Mutations in a nanobody against a bacterial DUF2769 protein

This site on a bacterial DUF2769 domain-containing protein mixes three kinds of chemistry: charged side chains, hydrophobic patches and exposed loop backbone. A binder has to cover the nonpolar surface without burying polar groups that then lack partners. The binder here is a nanobody (VHH).

Target sequence: MGKYDRIDKFGIEKMEKAEYQKRQDYVLKKCKCPACPTYVAGDAPTGYCFPLIGTSKKIQWEKDCVCQTCAIYKEYELTHTFYCTRCSQVCQALKVEGISDQGGGG

Starting nanobody: QVQLVESGGGLVQAGGSLRLSCAASGITGFILEMAWYRQDPGKQRALVARIFIGGSTKYDDSVKGRFTISRDNAKNTVHLQMNSLKPEDTAVYYCNALLAGYFLDYWGQGTQVTVSS

Predicted starting complex, target first:
Amino acid sequence: MGKYDRIDKFGIEKMEKAEYQKRQDYVLKKCKCPACPTYVAGDAPTGYCFPLIGTSKKIQWEKDCVCQTCAIYKEYELTHTFYCTRCSQVCQALKVEGISDQGGGG
Amino acid sequence: QVQLVESGGGLVQAGGSLRLSCAASGITGFILEMAWYRQDPGKQRALVARIFIGGSTKYDDSVKGRFTISRDNAKNTVHLQMNSLKPEDTAVYYCNALLAGYFLDYWGQGTQVTVSS
Repeated sequence: MGKYDRIDKFGIEKMEKAEYQKRQDYVLKKCKCPACPTYVAGDAPTGYCFPLIGTSKKIQWEKDCVCQTCAIYKEYELTHTFYCTRCSQVCQALKVEGISDQGGGG
Repeated sequence: QVQLVESGGGLVQAGGSLRLSCAASGITGFILEMAWYRQDPGKQRALVARIFIGGSTKYDDSVKGRFTISRDNAKNTVHLQMNSLKPEDTAVYYCNALLAGYFLDYWGQGTQVTVSS
């Protein structure tokens, strides 16, 4: 097991680029964000843990996070919270590992 | 605006080397992967090499052992070191970047590589 398996929990690097959308659709289908205290009604697309979604443009405050109870969180063994405001799983994992990226909030 | 600017192409003799560079500017998130593609006249662009943000790479079989892709995440640059060049490597080479957020895929303008025998 390589170090990057802990970073790329969705396995993006092992997929063909054309398959990214299928994985994104699966994540969105099971996303629990609409039931979260931090979620703002009408926000879209949800699924902020997935790297191709991006952070919310409507959520201003972190109230509470229910991601740890989400089926996606359990299935892919995610390790962070508040993906909606901070950034996706891979983004937060890269920051913890000390691998720099460019730009904020992505 | 996100822009990808390639450099380093040109004319070289068979057996020679070139180093292609691509700099991304206007980035508002992080670049999940960067890649080099080639295009022959009348054909679709074909993957030459890609590098994922964590450092994982994939190469077309025809360039393995001769080409090396690398990226500098702090500078948002990707390089393709092209060694032991052959006339069949002649093509337009395009830089590609997939940004996190909103499924945004960006392309450079292309740089000509010509390998003479």

Every structure and binding effect here is computed, not measured. Numbering runs sequentially along each chain and follows no antibody scheme. Target residues are always marked as such; all others belong to the nanobody. Each mutant is made from the best design so far and compared with it.

The first mutant is F30→R, in CDR1, where the phenylalanine rests against target V90, C91 and D101. The mutation is expected to hurt. No reliable pose emerges, so the arginine's contacts are unknown, but a charged group probably suits the nonpolar valine and cysteine poorly.

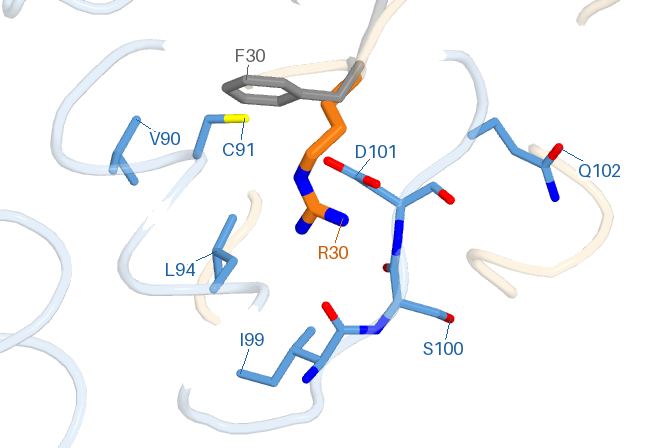
F30→R laid onto the earlier pose near target V90, C91 and D101, with the old side chain gray, the new one orange and target residues blue. Only one of the repeated predictions is pictured each time, with dashes for its possible hydrogen bonds; the text goes by what most predictions agree on, which may be fewer bonds.

Y102→M changes a CDR3 tyrosine that lies against target K57 and forms backbone hydrogen bonds with target L52 and I53. Predicted binding is about the same, and the tyrosine stays. Methionine only grazes target L52, whose backbone loses a bond to F103 and gains one to G101. The loop may compensate by rearranging its backbone pairing.

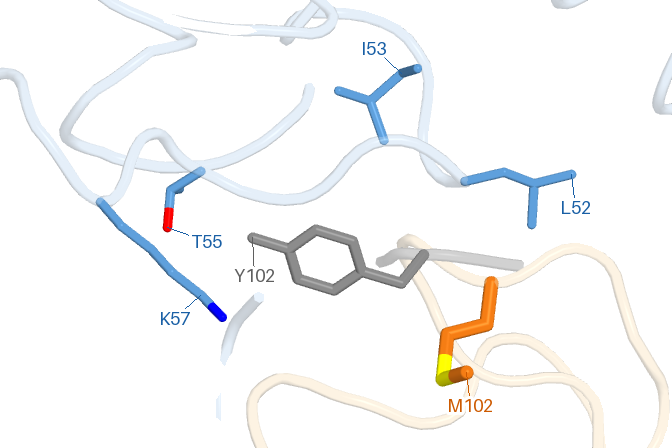
Y102→M beside target L52, I53 and K57.

In CDR2, R50 hydrogen-bonds to target Y20 and the backbone of target E13. The R50→K mutant is a poorer predicted binder and cannot be placed with confidence. Lysine keeps the charge, which suggests that arginine's reach and multiple hydrogen-bond donors matter here.

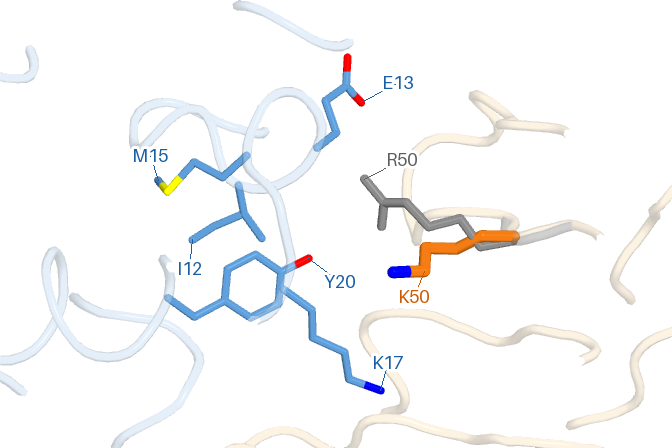
R50→K laid onto the earlier pose near target E13 and Y20.

L32→T puts a small polar residue in CDR1, where leucine lightly touches target I12, P51 and L52. It is predicted to destabilize the complex, and the pose is uncertain. Such light contacts hardly explain the loss, though leucine may also support the shape of its loop.

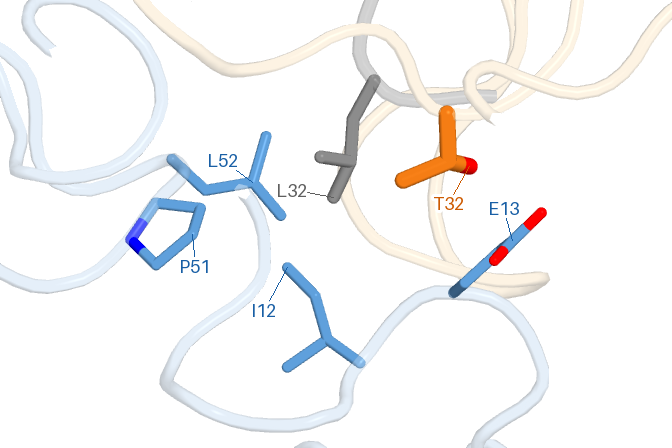
L32→T with target I12, P51 and L52.

A100→F enlarges a CDR3 alanine that just reaches target P51. The modelled interface is neither better nor worse, so alanine remains. The ring meets target P51, V90 and C91, while F30 gains target K95 and S100. Added contact alone evidently does not guarantee a predicted gain.

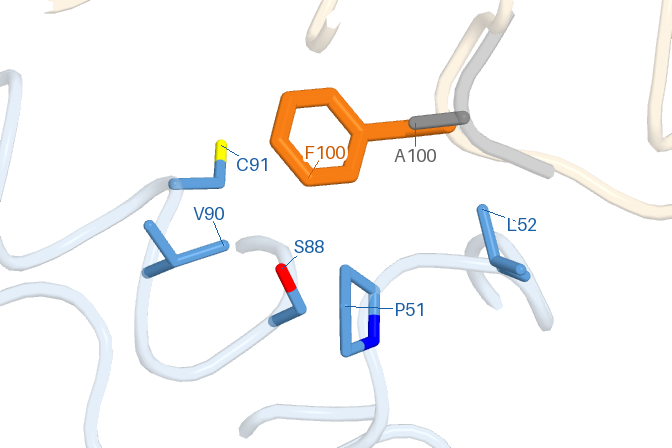
A100→F near target P51, V90 and C91.

F30→L replaces the ring lying on target V90, C91 and D101 with an aliphatic side chain. Predicted binding is essentially unchanged, and the mutation is not kept. Leucine retains only target C91, while S56 picks up target Y4. Together with the arginine result, this suggests that nonpolar character matters more here than the ring.

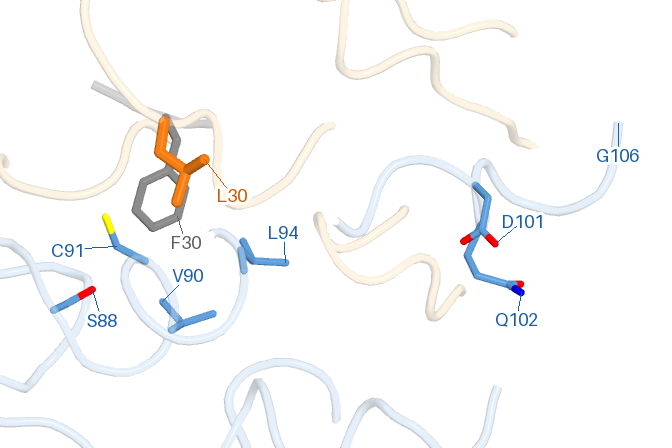
F30→L near target V90, C91 and D101.

With L32→P, proline takes the place of the leucine that skims target I12, P51 and L52. The mutation is predicted to impair binding and gives no dependable pose. Like threonine, proline lacks leucine's nonpolar reach, and its constrained backbone may also distort CDR1.

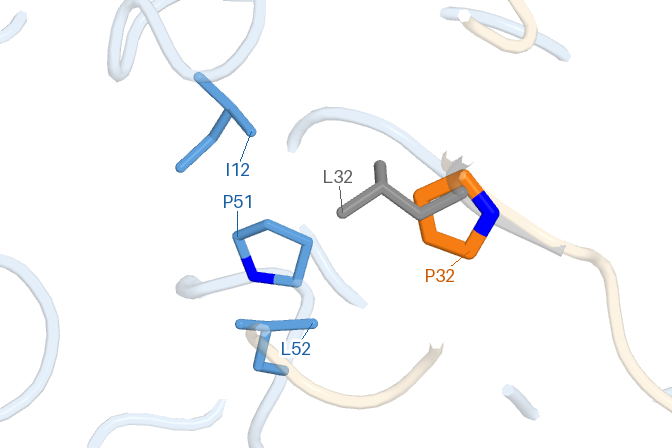
L32→P laid onto the earlier pose beside target I12, P51 and L52.

D105→Y alters the CDR3 aspartate that forms a salt bridge with target K17. This mutant is a poorer predicted binder. Its placement is unresolved, but neutral tyrosine cannot preserve the charge pair, which is a likely cause.

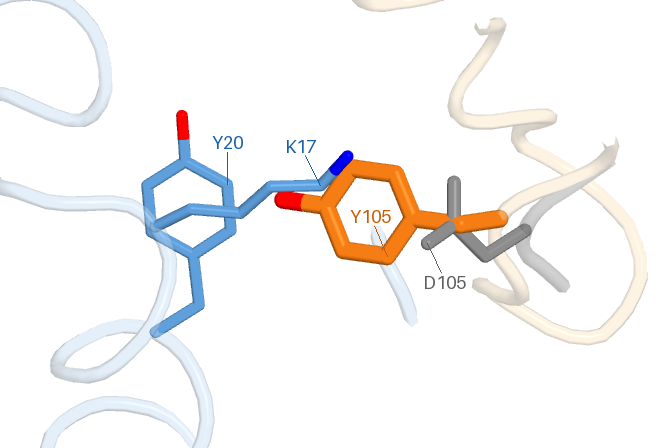
D105→Y laid onto the earlier pose near target K17 and Y20.

L99→G removes a CDR3 side chain at a position in only marginal contact with target L52. The modelled interface improves, and this becomes the best design so far. Glycine itself still makes little contact, but the pose shifts. G101 switches its backbone hydrogen bond from target P51 to target L52, Y102 trades target K57 for target P45, E33 settles against target Y20, and L98 leaves target L52. Glycine's flexibility may let the loop seat more comfortably.

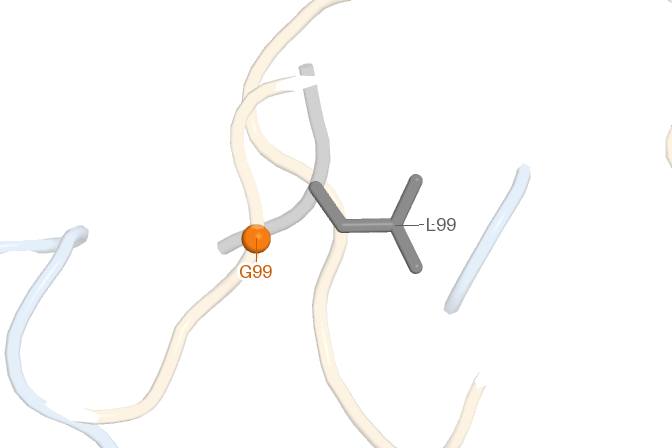
L99→G, with no target residue near enough to be drawn.

On that background, I53→V trims a CDR2 isoleucine that touches target L94 and Q102. The mutation is expected to help and is carried forward with L99→G. Valine keeps target L94 and contacts target D101 in place of Q102. The shorter side chain may fit more easily, although the contacts offer no clear explanation.

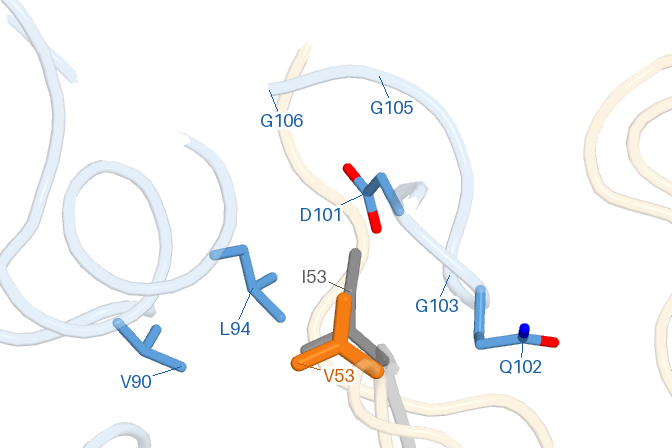
I53→V beside target L94, D101 and Q102.

R50→N shortens the arginine that now lies along target E13, bonding to its backbone and to target Y20. The change is predicted to destabilize the complex severely. Asparagine makes no lasting target contact. Although L98 regains target L52, L32 loses target I12, E33 stops packing against target Y20, and F52 loses target D8. As with lysine, the likely problem is losing arginine's long hydrogen-bonding reach.

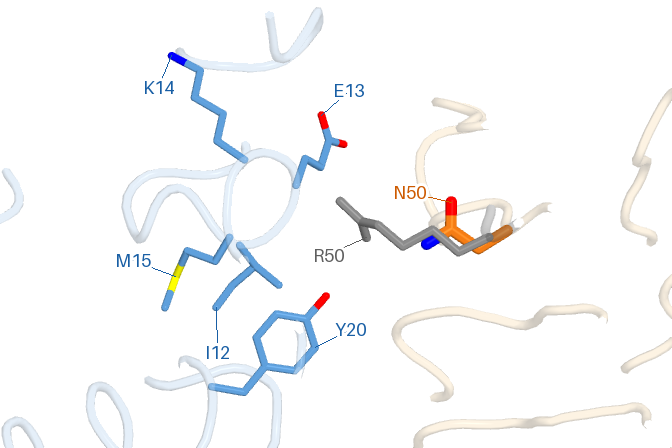
R50→N near target I12, E13 and Y20.

L32→M swaps a branched side chain for a longer, flexible one where leucine now sits firmly against target I12, P51 and L52. The modelled interface deteriorates sharply. Methionine touches the same residues, but R50 moves its backbone bond from target E13 to target M15, and K58 loses its salt bridge with target E16. With threonine and proline also disfavored, leucine's particular shape seems to matter, perhaps by keeping CDR2 aligned.

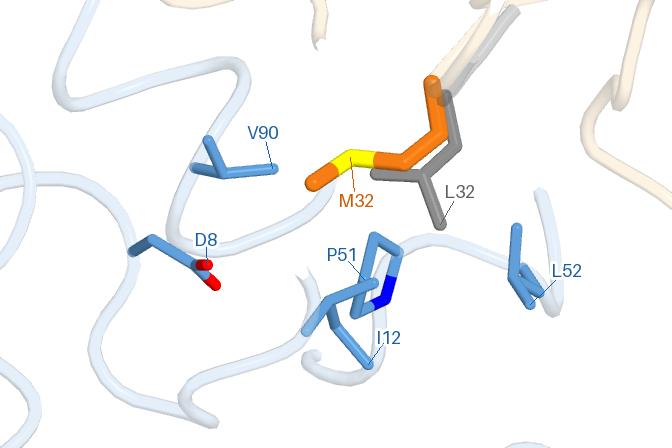
L32→M against target I12, P51 and L52.

G29→F adds a ring to a CDR1 glycine that brushes G105 in the target's tail. The mutant is a far poorer predicted binder, with no trustworthy pose. The ring may be too bulky, or the loop may need backbone angles that favor glycine.

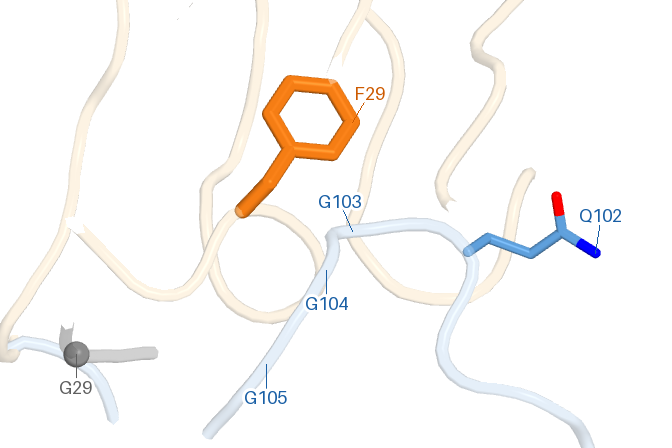
G29→F laid onto the earlier pose near target Q102, G103, G104 and G105.

In CDR3, G101 pairs its backbone with those of target L52 and I53. G101→I is expected to hurt badly, and it leaves the binding geometry uncertain. A bulky, beta-branched side chain plausibly prevents the close approach that backbone pairing requires.

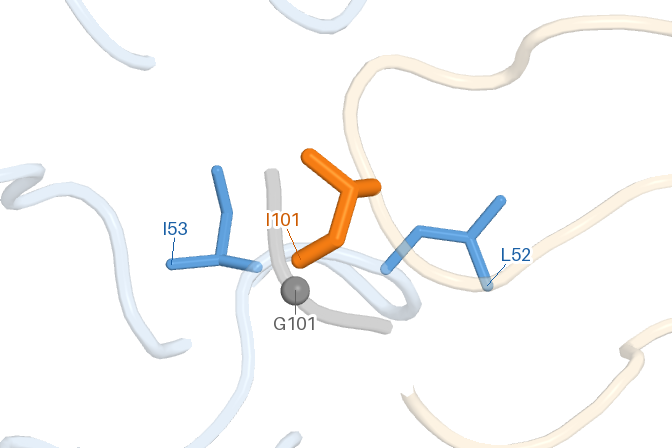
G101→I beside target L52 and I53.

G54→Y places an aromatic side chain on a CDR2 glycine whose backbone hydrogen-bonds to target Y4. It is predicted to improve binding and joins L99→G and I53→V. Tyrosine lies against target Y4, I7, D8, E13 and V90 and hydrogen-bonds to target D8. Filling this partly nonpolar, partly acidic space apparently outweighs the costs: R50 loses its packing against target E13 and its bond to target Y20, and F52 loses target D8.

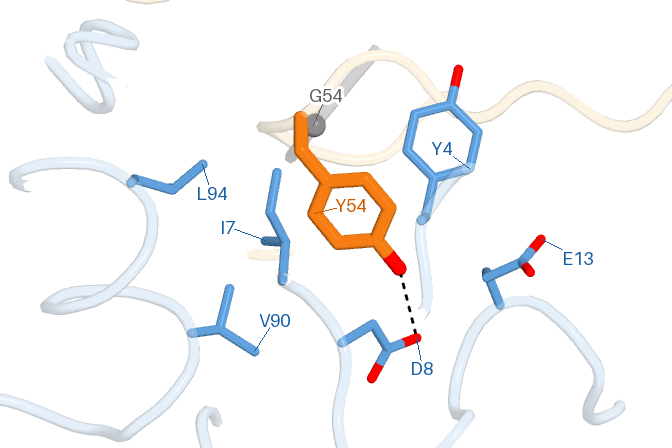
G54→Y among target Y4, I7, D8, E13 and V90.

A100→I enlarges the CDR3 alanine, which now rests on target L52. The mutation is predicted to impair binding greatly and is dropped. Isoleucine contacts target G54 instead. G101 loses its backbone bond to target I53, L32 loses target I12, and L98 moves from target K17 to target L52. New R50 bonds to target Y20 and the backbone of target M15 do not compensate. Phenylalanine was tolerated here in the starting design, so size alone is an unlikely cause; beta-branching or the loop's shifted seating may be responsible.

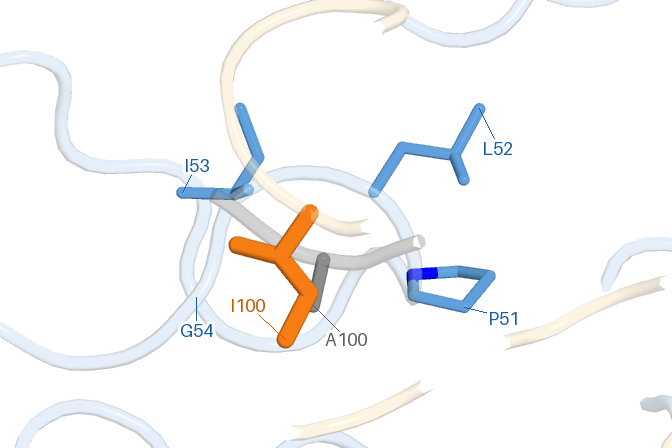
A100→I near target L52, I53 and G54.

The best design overall combines I53→V, G54→Y and L99→G. It is a far better predicted binder than the starting nanobody, and its interface is modelled with confidence.

Final nanobody: QVQLVESGGGLVQAGGSLRLSCAASGITGFILEMAWYRQDPGKQRALVARIFVYGSTKYDDSVKGRFTISRDNAKNTVHLQMNSLKPEDTAVYYCNALGAGYFLDYWGQGTQVTVSS

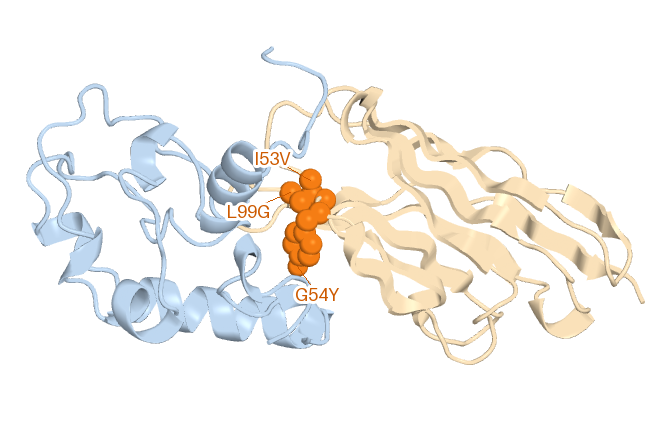
The final complex, with the target pale blue, the nanobody pale orange and the side chains changed by I53→V, G54→Y and L99→G as orange spheres.

The predictions favor a CDR3 that pairs backbone to backbone with target L52 and I53, using G101, Y102 and F103. Small residues at positions 99 to 101 suit this arrangement. The rings of Y102 and F103 also cover the target helix around Q24, although methionine was tolerated at 102 in the starting design.

For packing, they favor a nonpolar residue at 30 beside target C91, leucine at 32 against target I12, P51 and L52, and valine at 53 on target L94. Tyrosine at 54 adds both broad contact and a hydrogen bond to target D8. The polar contacts to preserve are R50 to the backbone of target E13 and D105 to target K17. E33 and K58, which were not varied, add bonds to target Y20 and E16, respectively.

The predictions disfavor arginine at 30, bulky replacements for G29 or G101, isoleucine at 100 and tyrosine in place of the acid at 105. They also argue against seemingly conservative swaps at R50 and L32, where matching the charge or hydrophobicity appears insufficient without the shape.